The target is a DUF4773 domain-containing protein from Cerambycidae, the longhorn beetles.

Target sequence: MNTGKAGQRTSSRYITFNGCRCNGLQCDCCVGIDLANSPHHEVCLIIQIIPNEVTLKGTIRLDGNDIYTGQLDPSVAPVCLPPLPSVCLAINHVDLQKRQACTKLTFVVFTLVKFPCIGQQNGQLVVEANTYV

Starting binder sequence: QTYTIEQLKVMIEFIEELMEAGEFEPGEDDGGEAFYASPDTRKKMSYLRAYLKRQLREAEEAQ

The predicted pose of the binder on its target:
Amino acid sequence: MNTGKAGQRTSSRYITFNGCRCNGLQCDCCVGIDLANSPHHEVCLIIQIIPNEVTLKGTIRLDGNDIYTGQLDPSVAPVCLPPLPSVCLAINHVDLQKRQACTKLTFVVFTLVKFPCIGQQNGQLVVEANTYV
Amino acid sequence: QTYTIEQLKVMIEFIEELMEAGEFEPGEDDGGEAFYASPDTRKKMSYLRAYLKRQLREAEEAQ
């Protein structure tokens, strides 16, 4: 059992990737953000298969509050975090036929965290081993 | 895009912390990648930091 590694921290001491956890039709991937002069923030990306739909639903939860919900498709613009200017969740890649989505957290043009891709296996969402570039 | 003085201060703090930490290796658990700052990336961050500091100074002088 490797439960202590599901929430691996990022290499930055101020940005901690807490891993992705998938259960059935839903996956949650969360990042902690700790700036020296600011409150702790947690942002989570929640990806869901909606039964009888071809698309994936994405929800962004900041500090327990859903600040965005929508369908994931290649045209979705980055969603930025209001208390952290220009820190945004962006789609790196989405394939609706395979129900695959790969996202990242950015600051301006710099990638802070590349989330592992989330894909479908046997009708359920799983974390894929490789990050899509 | 125009940022407020408070937003500019947060952005400057953030980029300075990234530049201080930017020589670490990417993470490898769960397939995610942590931030990695090459020398070229550090140079680009330095230009952005200078731009943001100039914007903050101008905004404070306009008050």
């Amino acid at each position: 059992m490797n439960t202590g590694k599901a929430g691996q921290r990022t290499s930055s001491r101020y940005i901690t990737f807490n891993g992705c956890r998938c259960n059935g039709l839903q996956c949650d991937c969360c990042v902690g953000i700790d700036l020296a002069n600011s409150p702790h923030h947690e942002v989570c990306l929640i990806i869901q298969i909606i039964p009888n739909e071809v698309t994936l639903k994405g929800t962004i939860r900041l500090d327990g509050n859903d600040i965005y919900t929508g369908q994931l498709d290649p045209s979705v613009a980055p969603v930025c975090l209001p208390p952290l200017p220009s820190v945004c969740l962006a789609i790196n890649h989405v394939d609706l036929q395979k129900r695959q989505a790969c996202t990242k957290l950015t600051f301006v043009v710099f990638t802070l965290v590349k989330f592992p891709c989330i894909g479908q296996q046997n009708g359920q969402l799983v974390v894929e081993a490789n990050t899509y570039v | 895009q125009t940022y407020t003085i408070e937003q500019l201060k947060v952005m400057i703090e953030f980029i300075e912390e990234l530049m201080e930490a930017g020589e670490f290796e990417p993470g490898e658990d769960d397939g995610g990648e942590a931030f990695y700052a090459s020398p070229d990336t550090r140079k680009k961050m330095s230009y952005l930091r200078a731009y943001l500091k100039r914007q903050l100074r101008e905004a404070e002088e306009a008050q």

Every structure and every binding outcome below is computed from modeled complexes of target and binder; nothing here has been measured.

## Trial 1: D30E + E33S + A34M

The starting design is the first incumbent. Its D30, in a loop, has no lasting contact with the target. E33, on strand 2, forms a salt bridge with the target's K114, and neighboring A34 only grazes the target's L112. D30E + E33S + A34M is predicted to render the binder neither more nor less potent, so the incumbent stays. In the shifted pose E30 still touches nothing, S33 and M34 lightly brush target L112 and V113, and binder Y36 now packs against target T111. The lost charge pair may be offset by these small nonpolar gains.

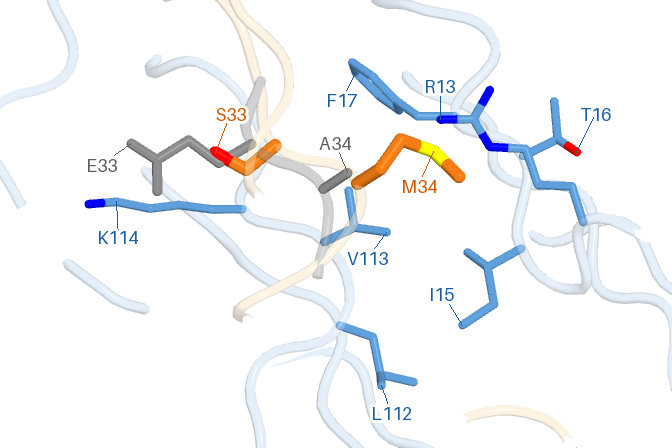
Close-up of binder edits E33S and A34M, with old side chains gray, new ones orange and target residues blue, including L112, V113 and K114. Here and below, any dashes link polar atoms that lie close in one sampled model; the text counts only contacts that most of the models share.

## Trial 2: F14Y + F24W + L48P

Binder F14, on helix 1, sits against target L35, V87 and F107. F24, on strand 1, brushes target S12, and L48, on helix 2, rests on target V108. Our model estimated that F14Y + F24W + L48P diminished binding, and the incumbent stays. The variant has no pose reliable enough to read new contacts from. A likely contributor is L48P, since proline tends to disrupt a helix, but the three edits cannot be separated.

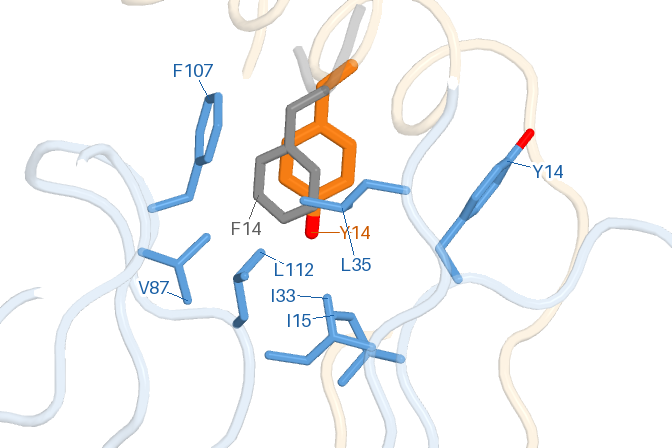
Close-up of binder edit F14Y beside target L35, V87 and F107.

## Trial 3: E13S + E17V

Both residues lie on helix 1. E13 lightly touches target N37 and S38, while E17 does the same to target L35 and A36. When introduced into this binder, E13S + E17V has no predicted effect on binding to the target, and the incumbent stays. The pose shifts: S13 loses its contact, and V17 now packs on target Y14. One weak contact seems to be traded for another, with valine offering a nonpolar surface to the tyrosine ring.

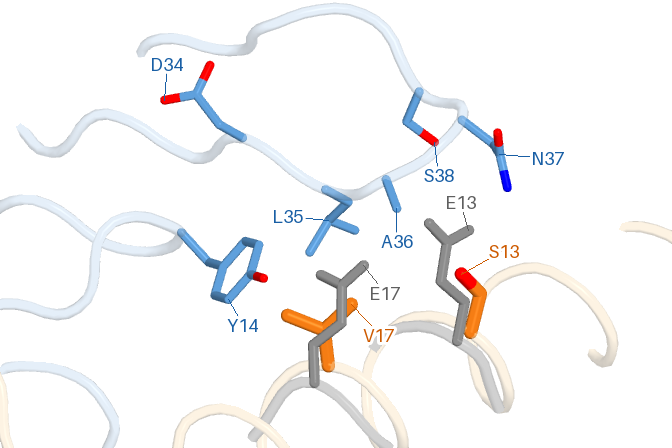
Close-up of binder edits E17V and E13S near target Y14, L35, A36 and N37.

## Trial 4: Y3S + M11Y + D29Y + F35W

Binder Y3, in a loop, hydrogen-bonds to target S86. M11, on helix 1, packs on target P85 and F107. D29, in a loop, has no steady partner, and F35, on strand 2, skims target F110 and T111. In summary, for Y3S + M11Y + D29Y + F35W and predicted binding to the target, the direction is downward. The incumbent stays. The model offers no dependable placement for the variant. Serine is much shorter than tyrosine and may not reach S86, though any of the four edits could be responsible.

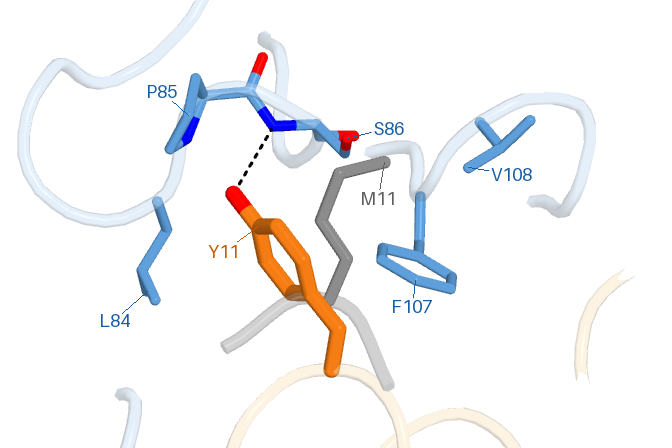
Close-up of binder edit M11Y beside target P85, S86 and F107.

## Trial 5: V10I + E23V + P26F

Binder V10, on helix 1, packs on target P85. E23, on strand 1, has no steady contact, and P26, in a loop, brushes target S11. V10I + E23V + P26F is expected to strengthen the complex with the target, so all three edits are carried forward in a new incumbent. The pose shifts. I10 keeps P85, V23 grazes target L112, and F26 packs on target I15, F17 and V113. Added nonpolar surface is a plausible reason, but the trial doesn't show which edit supplies the gain.

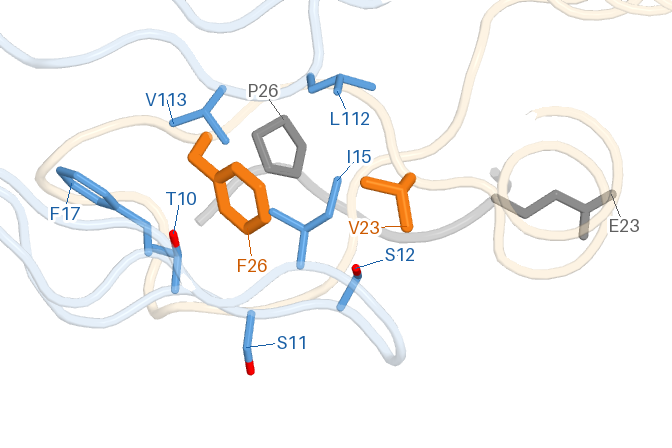
Close-up of binder edits P26F and E23V, the old binder laid onto the new pose, with target I15, F17, L112 and V113.

## Trial 6: E17D + F26A

In this incumbent, binder E17 packs on target Y14, and its side chain hydrogen-bonds to the backbone of target A36. F26 holds the contacts with target I15, F17 and V113 described above. E17D + F26A yields a binder predicted to grip the target about as firmly as the incumbent, which stays. D17 keeps both of E17's interactions, as its matching charge would suggest. A26 loses every steady contact, in a shifted pose, so F26's large contact area may matter less than it appears to.

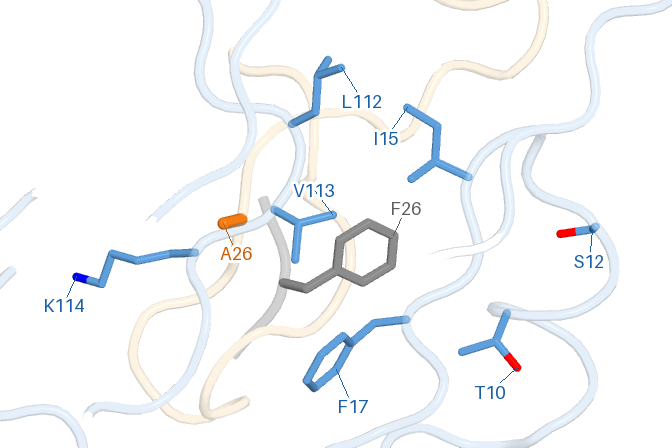
Close-up of binder edit F26A near target I15, F17 and V113.

## Trial 7: F14N + E25D + E28S

Binder F14 now packs on target L35, V87, F107 and L112. E25, on strand 1, packs on target K114, and E28, in a loop, skims target A6 and V127. F14N + E25D + E28S is predicted to render the binder much less potent at binding the target. The incumbent stays, and the variant's contacts cannot be read with any assurance. Asparagine is polar and smaller than phenylalanine, so it probably suits this greasy patch poorly; the other two edits may also contribute.

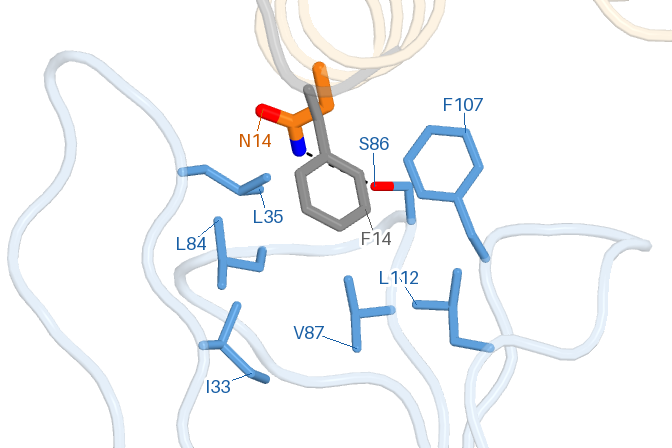
Close-up of binder edit F14N beside target L35, V87, F107 and L112.

## Trial 8: M11L + F26I

Binder M11 still packs on target P85 and F107, and F26 on target I15, F17 and V113. Our model estimated that M11L + F26I strongly diminished binding, leaving the incumbent in place. No trustworthy pose emerges for the variant. Both replacements are nonpolar, so a simple mismatch in polarity does not account for the size of the drop. The known contacts leave it unexplained.

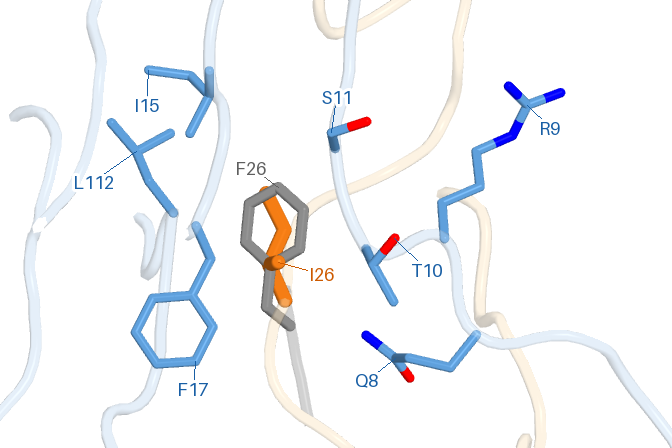
Close-up of binder edit F26I near target I15, F17 and L112.

## Trial 9: E13H + F14V

Binder E13 packs on target N37, and its side chain hydrogen-bonds to that residue's backbone and side chain. Next to it, F14 packs on target L35, V87, F107 and L112. When introduced into this binder, E13H + F14V is predicted to have no real effect on binding to the target, and the incumbent stays. After a pose shift, H13 only grazes target A36 and N37, while V14 retains L35 and F107. Valine is smaller than phenylalanine but still nonpolar, which may be enough for this patch.

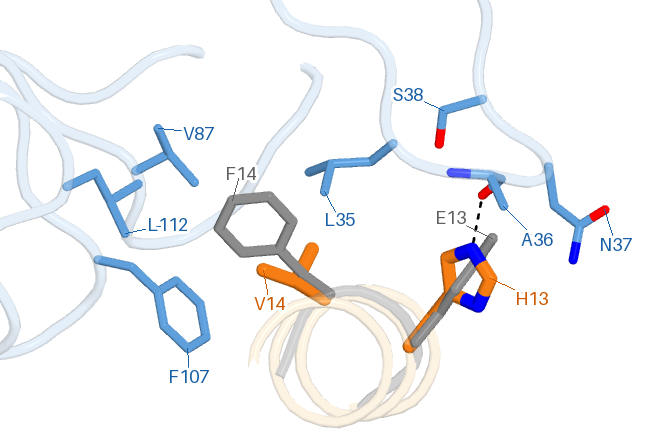
Close-up of binder edits F14V and E13H near target L35, N37, V87 and F107.

## Trial 10: I10P + F14W + E28D

Binder I10 packs on target P85, F14 fills the same four-residue patch as before, and E28 brushes target A6 and V127. For I10P + F14W + E28D and predicted binding to the target, the direction is downward, so the incumbent stays. The pose shifts. P10 has no steady contact, W14 keeps only L35 and F107, and D28 skims target F17 and P116. Proline within helix 1 is a likely problem, though the wider tryptophan may be another.

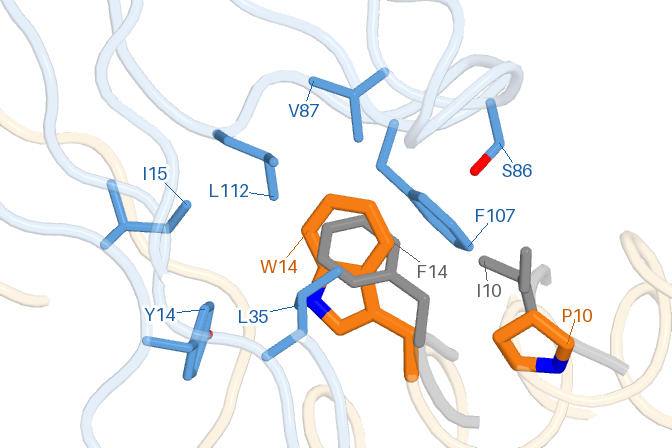
Close-up of binder edits F14W and I10P near target L35, V87, F107 and L112.

## Trial 11: Q7N + E28K + K44F + L48R

Binder Q7, on helix 1, packs on target P85. E28 brushes target A6 and V127. On helix 2, K44 packs on target F110 and L48 on target V108. Q7N + E28K + K44F + L48R is expected to weaken the complex with the target severely, and the incumbent stays. The model cannot place the variant reliably. L48R would put a positive charge where a nonpolar side chain met valine, a plausible cost that cannot be separated from the other three edits.

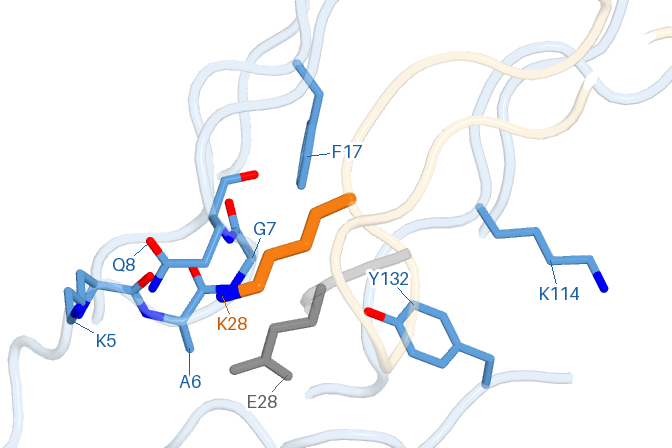
Close-up of binder edit E28K, the variant laid onto the earlier design's pose, with target K5, A6 and K114.

## Trial 12: F24Y + M45D

Binder F24, on strand 1, lightly touches target L112 and V113. M45, on helix 2, packs on target F110. F24Y + M45D yields a binder that, compared to the incumbent, is predicted to grip the target far less firmly. The incumbent stays, and no contacts can be assigned to the variant. M45D replaces a nonpolar side chain with a charged one beside an aromatic ring, which is the likelier fault, although F24Y was not tested apart from it.

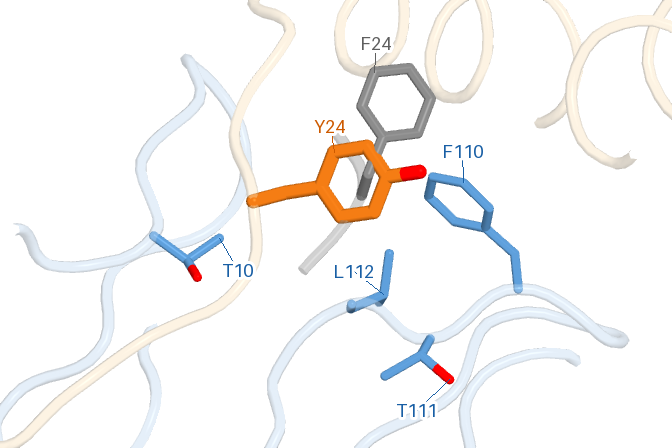
Close-up of binder edit F24Y near target F110, T111 and L112.

## Trial 13: E17H + E25V

Binder E17 packs on target Y14 and uses its side chain to hydrogen-bond to the backbone of target A36. E25 packs on target K114. E17H + E25V is predicted to render the binder far more potent at binding the target, and both edits enter the new incumbent. H17 keeps Y14 but not the hydrogen bond. V25 keeps K114 and adds target Y132. Elsewhere, binder K9 and I10 now pack on target N37, and I10 also reaches S38. Valine's nonpolar contact with Y132 may help; the share owed to each edit is unknown.

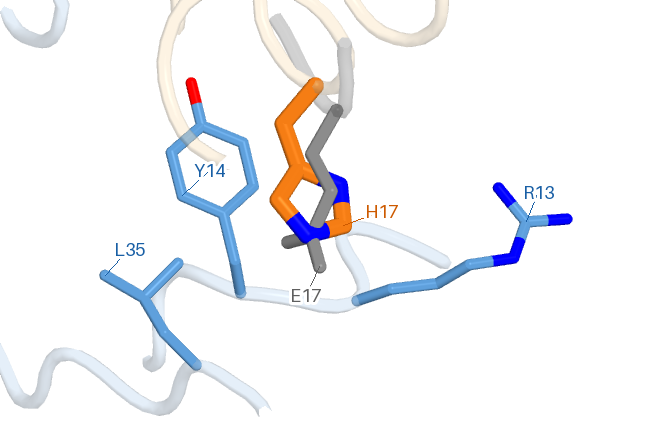
Close-up of binder edit E17H, the old binder laid onto the new pose, with target R13, Y14 and L35.

## Trial 14: I10V + H17T

Binder I10 packs on target N37, S38 and P85, and H17 on target Y14. Our model estimated that I10V + H17T diminished binding, so the incumbent stays. In a shifted pose, V10 packs on target L84 and P85 but loses N37 and S38, while T17 keeps Y14. Binder K9, E13 and F14 also lose contacts, with target N37, A36 and L84 respectively. Valine is shorter than isoleucine, which may explain the reduced reach at position 10.

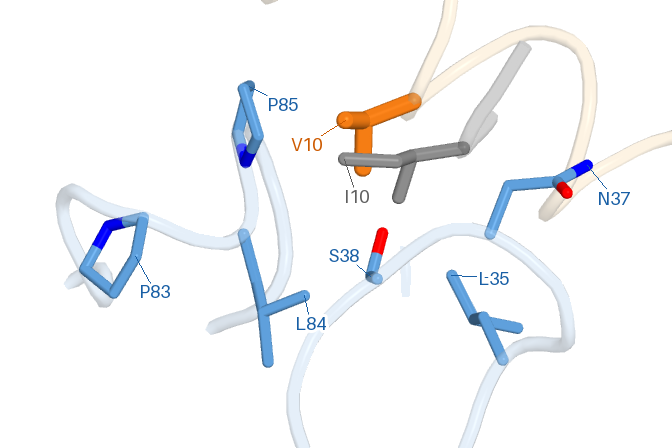
Close-up of binder edit I10V near target N37, S38, L84 and P85.

## Trial 15: M11L + I15F

Binder M11 packs on target P85 and F107. I15, also on helix 1, packs on target F107 and F110. When introduced into this binder, M11L + I15F is predicted to impair binding to the target badly, and the incumbent stays. Yet L11 and F15 keep the same partners. Binder E28 gains target Y132, while binder F14 loses target Y14, I33 and L84. Phenylalanine's extra bulk may disturb the packing nearby, but the contacts alone don't explain so large a drop.

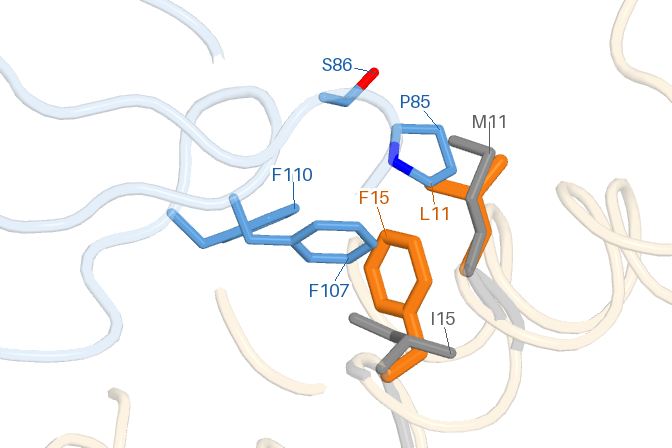
Close-up of binder edits M11L and I15F beside target P85, F107 and F110.

## Trial 16: E6K + F14I + D29N + E33I

Binder E6, on helix 1, grazes target N37. F14 packs on a broad patch: target Y14, I33, L35, L84, V87, F107 and L112. D29 brushes target G19, and E33 has no steady contact. For E6K + F14I + D29N + E33I and predicted binding to the target, the direction is upward, and all four edits join the new incumbent. K6 still grazes N37, N29 touches nothing lasting, and I33 packs on target G4, K5 and A6. I14 retains only L35, F107 and L112. Binder E13 and F35 also lose some packing. Isoleucine probably remains nonpolar enough for position 14, but the contacts don't reveal the source of the gain.

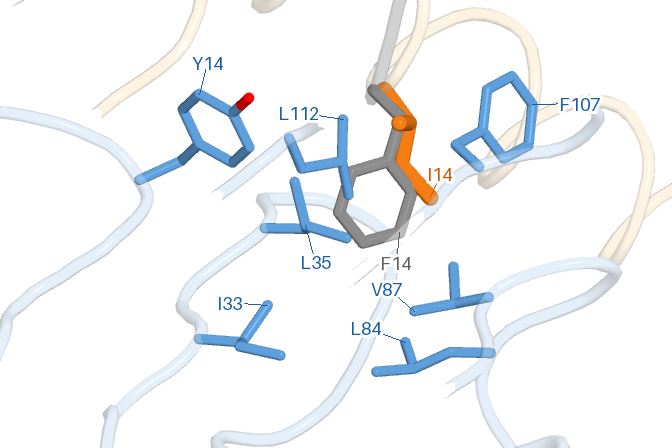
Close-up of binder edit F14I beside target L35, L84, V87, F107 and L112.

## Trial 17: K9R + I33L

Binder K9 packs on target N37, and I33 on target G4, K5 and A6. K9R + I33L is expected to leave the complex with the target essentially unchanged, so the incumbent stays. R9 keeps N37, in line with its similar length and charge. L33 has no steady contact, which suggests that the packing made by I33 is not essential.

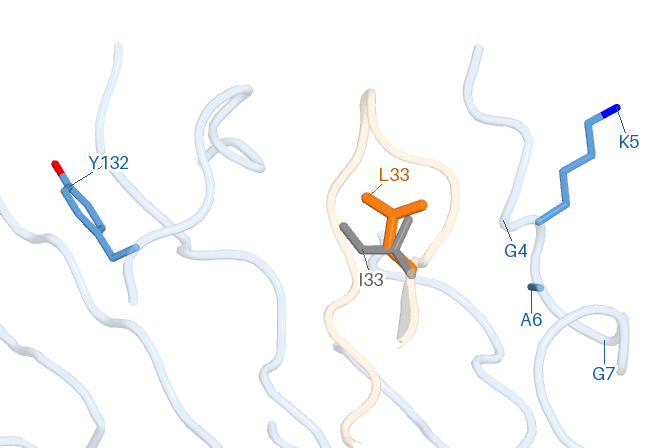
Close-up of binder edit I33L near target G4, K5 and A6.

## Trial 18: E13M + G32D + Y36E

Binder E13 packs on target L35 and A36, and its side chain hydrogen-bonds to the backbones of target A36 and N37 and to N37's side chain. G32, in a loop, skims target Q8 and R9; Y36 has no steady contact. E13M + G32D + Y36E yields a binder predicted to grip the target less firmly than the incumbent, which stays. M13 keeps the packing but none of the hydrogen bonds. D32 gains a salt bridge with target R9, and E36 grazes target N2 and T3. Binder K9 and I10 lose target N37, and I10 also loses S38. Methionine cannot replace glutamate's polar contacts, but E13H lost them too without a predicted penalty, so this is at most part of the reason.

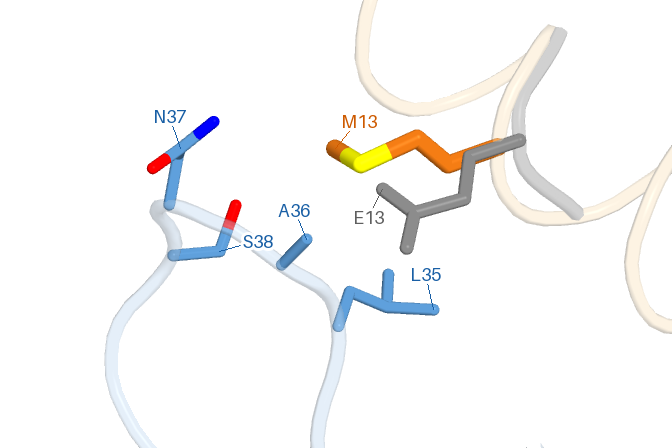
Close-up of binder edit E13M near target L35, A36 and N37.

## Trial 19: Q7V + I10A + V25A + F26Y

Binder Q7 packs on target P85, I10 on target N37, S38 and P85, and V25 on target K114. F26 packs on target I15, F17, V113 and P116, while its backbone hydrogen-bonds to the backbone of target K114 and to target T131. Q7V + I10A + V25A + F26Y is predicted to render the binder much less potent at binding the target, and the incumbent stays. V7 only skims P85, A10 keeps P85 alone, and A25 keeps K114. Y26 retains F17, V113 and the K114 backbone bond. Elsewhere, Y3 loses its bond to S86, K9 its packing on N37, and E13 its bond to N37's backbone. Alanine's small side chain probably leaves contact surface unfilled, though the blame is shared among four edits.

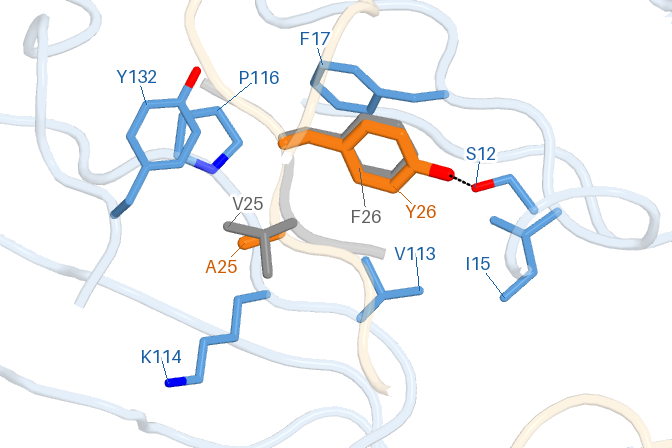
Close-up of binder edits F26Y and V25A near target F17, V113, K114 and P116.

## The overall best

The best design is the incumbent from trial 16, predicted to bind far better than the starting design. It carries V10I, E23V, P26F, E17H, E25V, E6K, F14I, D29N and E33I.

Final binder sequence: QTYTIKQLKIMIEIIEHLMEAGVFVFGENDGGIAFYASPDTRKKMSYLRAYLKRQLREAEEAQ

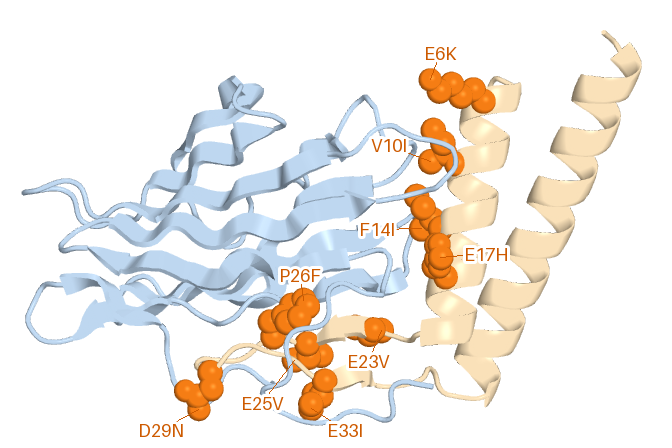
The whole final complex, with the target pale blue, the binder pale orange, and side chains that differ from the start shown as orange spheres.

## What this target wants from a binder

The predictions favor a mostly nonpolar helix 1. At position 10, isoleucine meets target P85, N37 and S38; valine, alanine and proline all appear in weaker variants, though always with other edits. Position 14 faces target L35, F107 and L112 and accepts phenylalanine, valine or isoleucine, while variants with asparagine, tyrosine or tryptophan fare worse. Methionine at 11 and isoleucine at 15 are best kept, even though the contacts don't show why their nonpolar replacements accompany losses.

Helix 2 should keep its surface for target F110 and V108: K44, M45 and L48. Proline or arginine at 48, and aspartate at 45, are poor bets, with the caution that none was tested alone.

On strand 1, valine at 25 suits target K114 and Y132 and came with the largest gain, shared with histidine at 17. F26 makes many contacts, yet F26A cost nothing in an earlier incumbent, so its side chain may be dispensable. Positions 13 and 33 also look forgiving: E13 tolerated serine and histidine, but not methionine in its one combination, and position 33 tolerated serine and leucine.

Overall, the predictions favor nonpolar side chains against the target's greasy patches, and advise against placing charge or proline there. More contacts do not guarantee a better prediction, and edits that arrived together still need testing one at a time.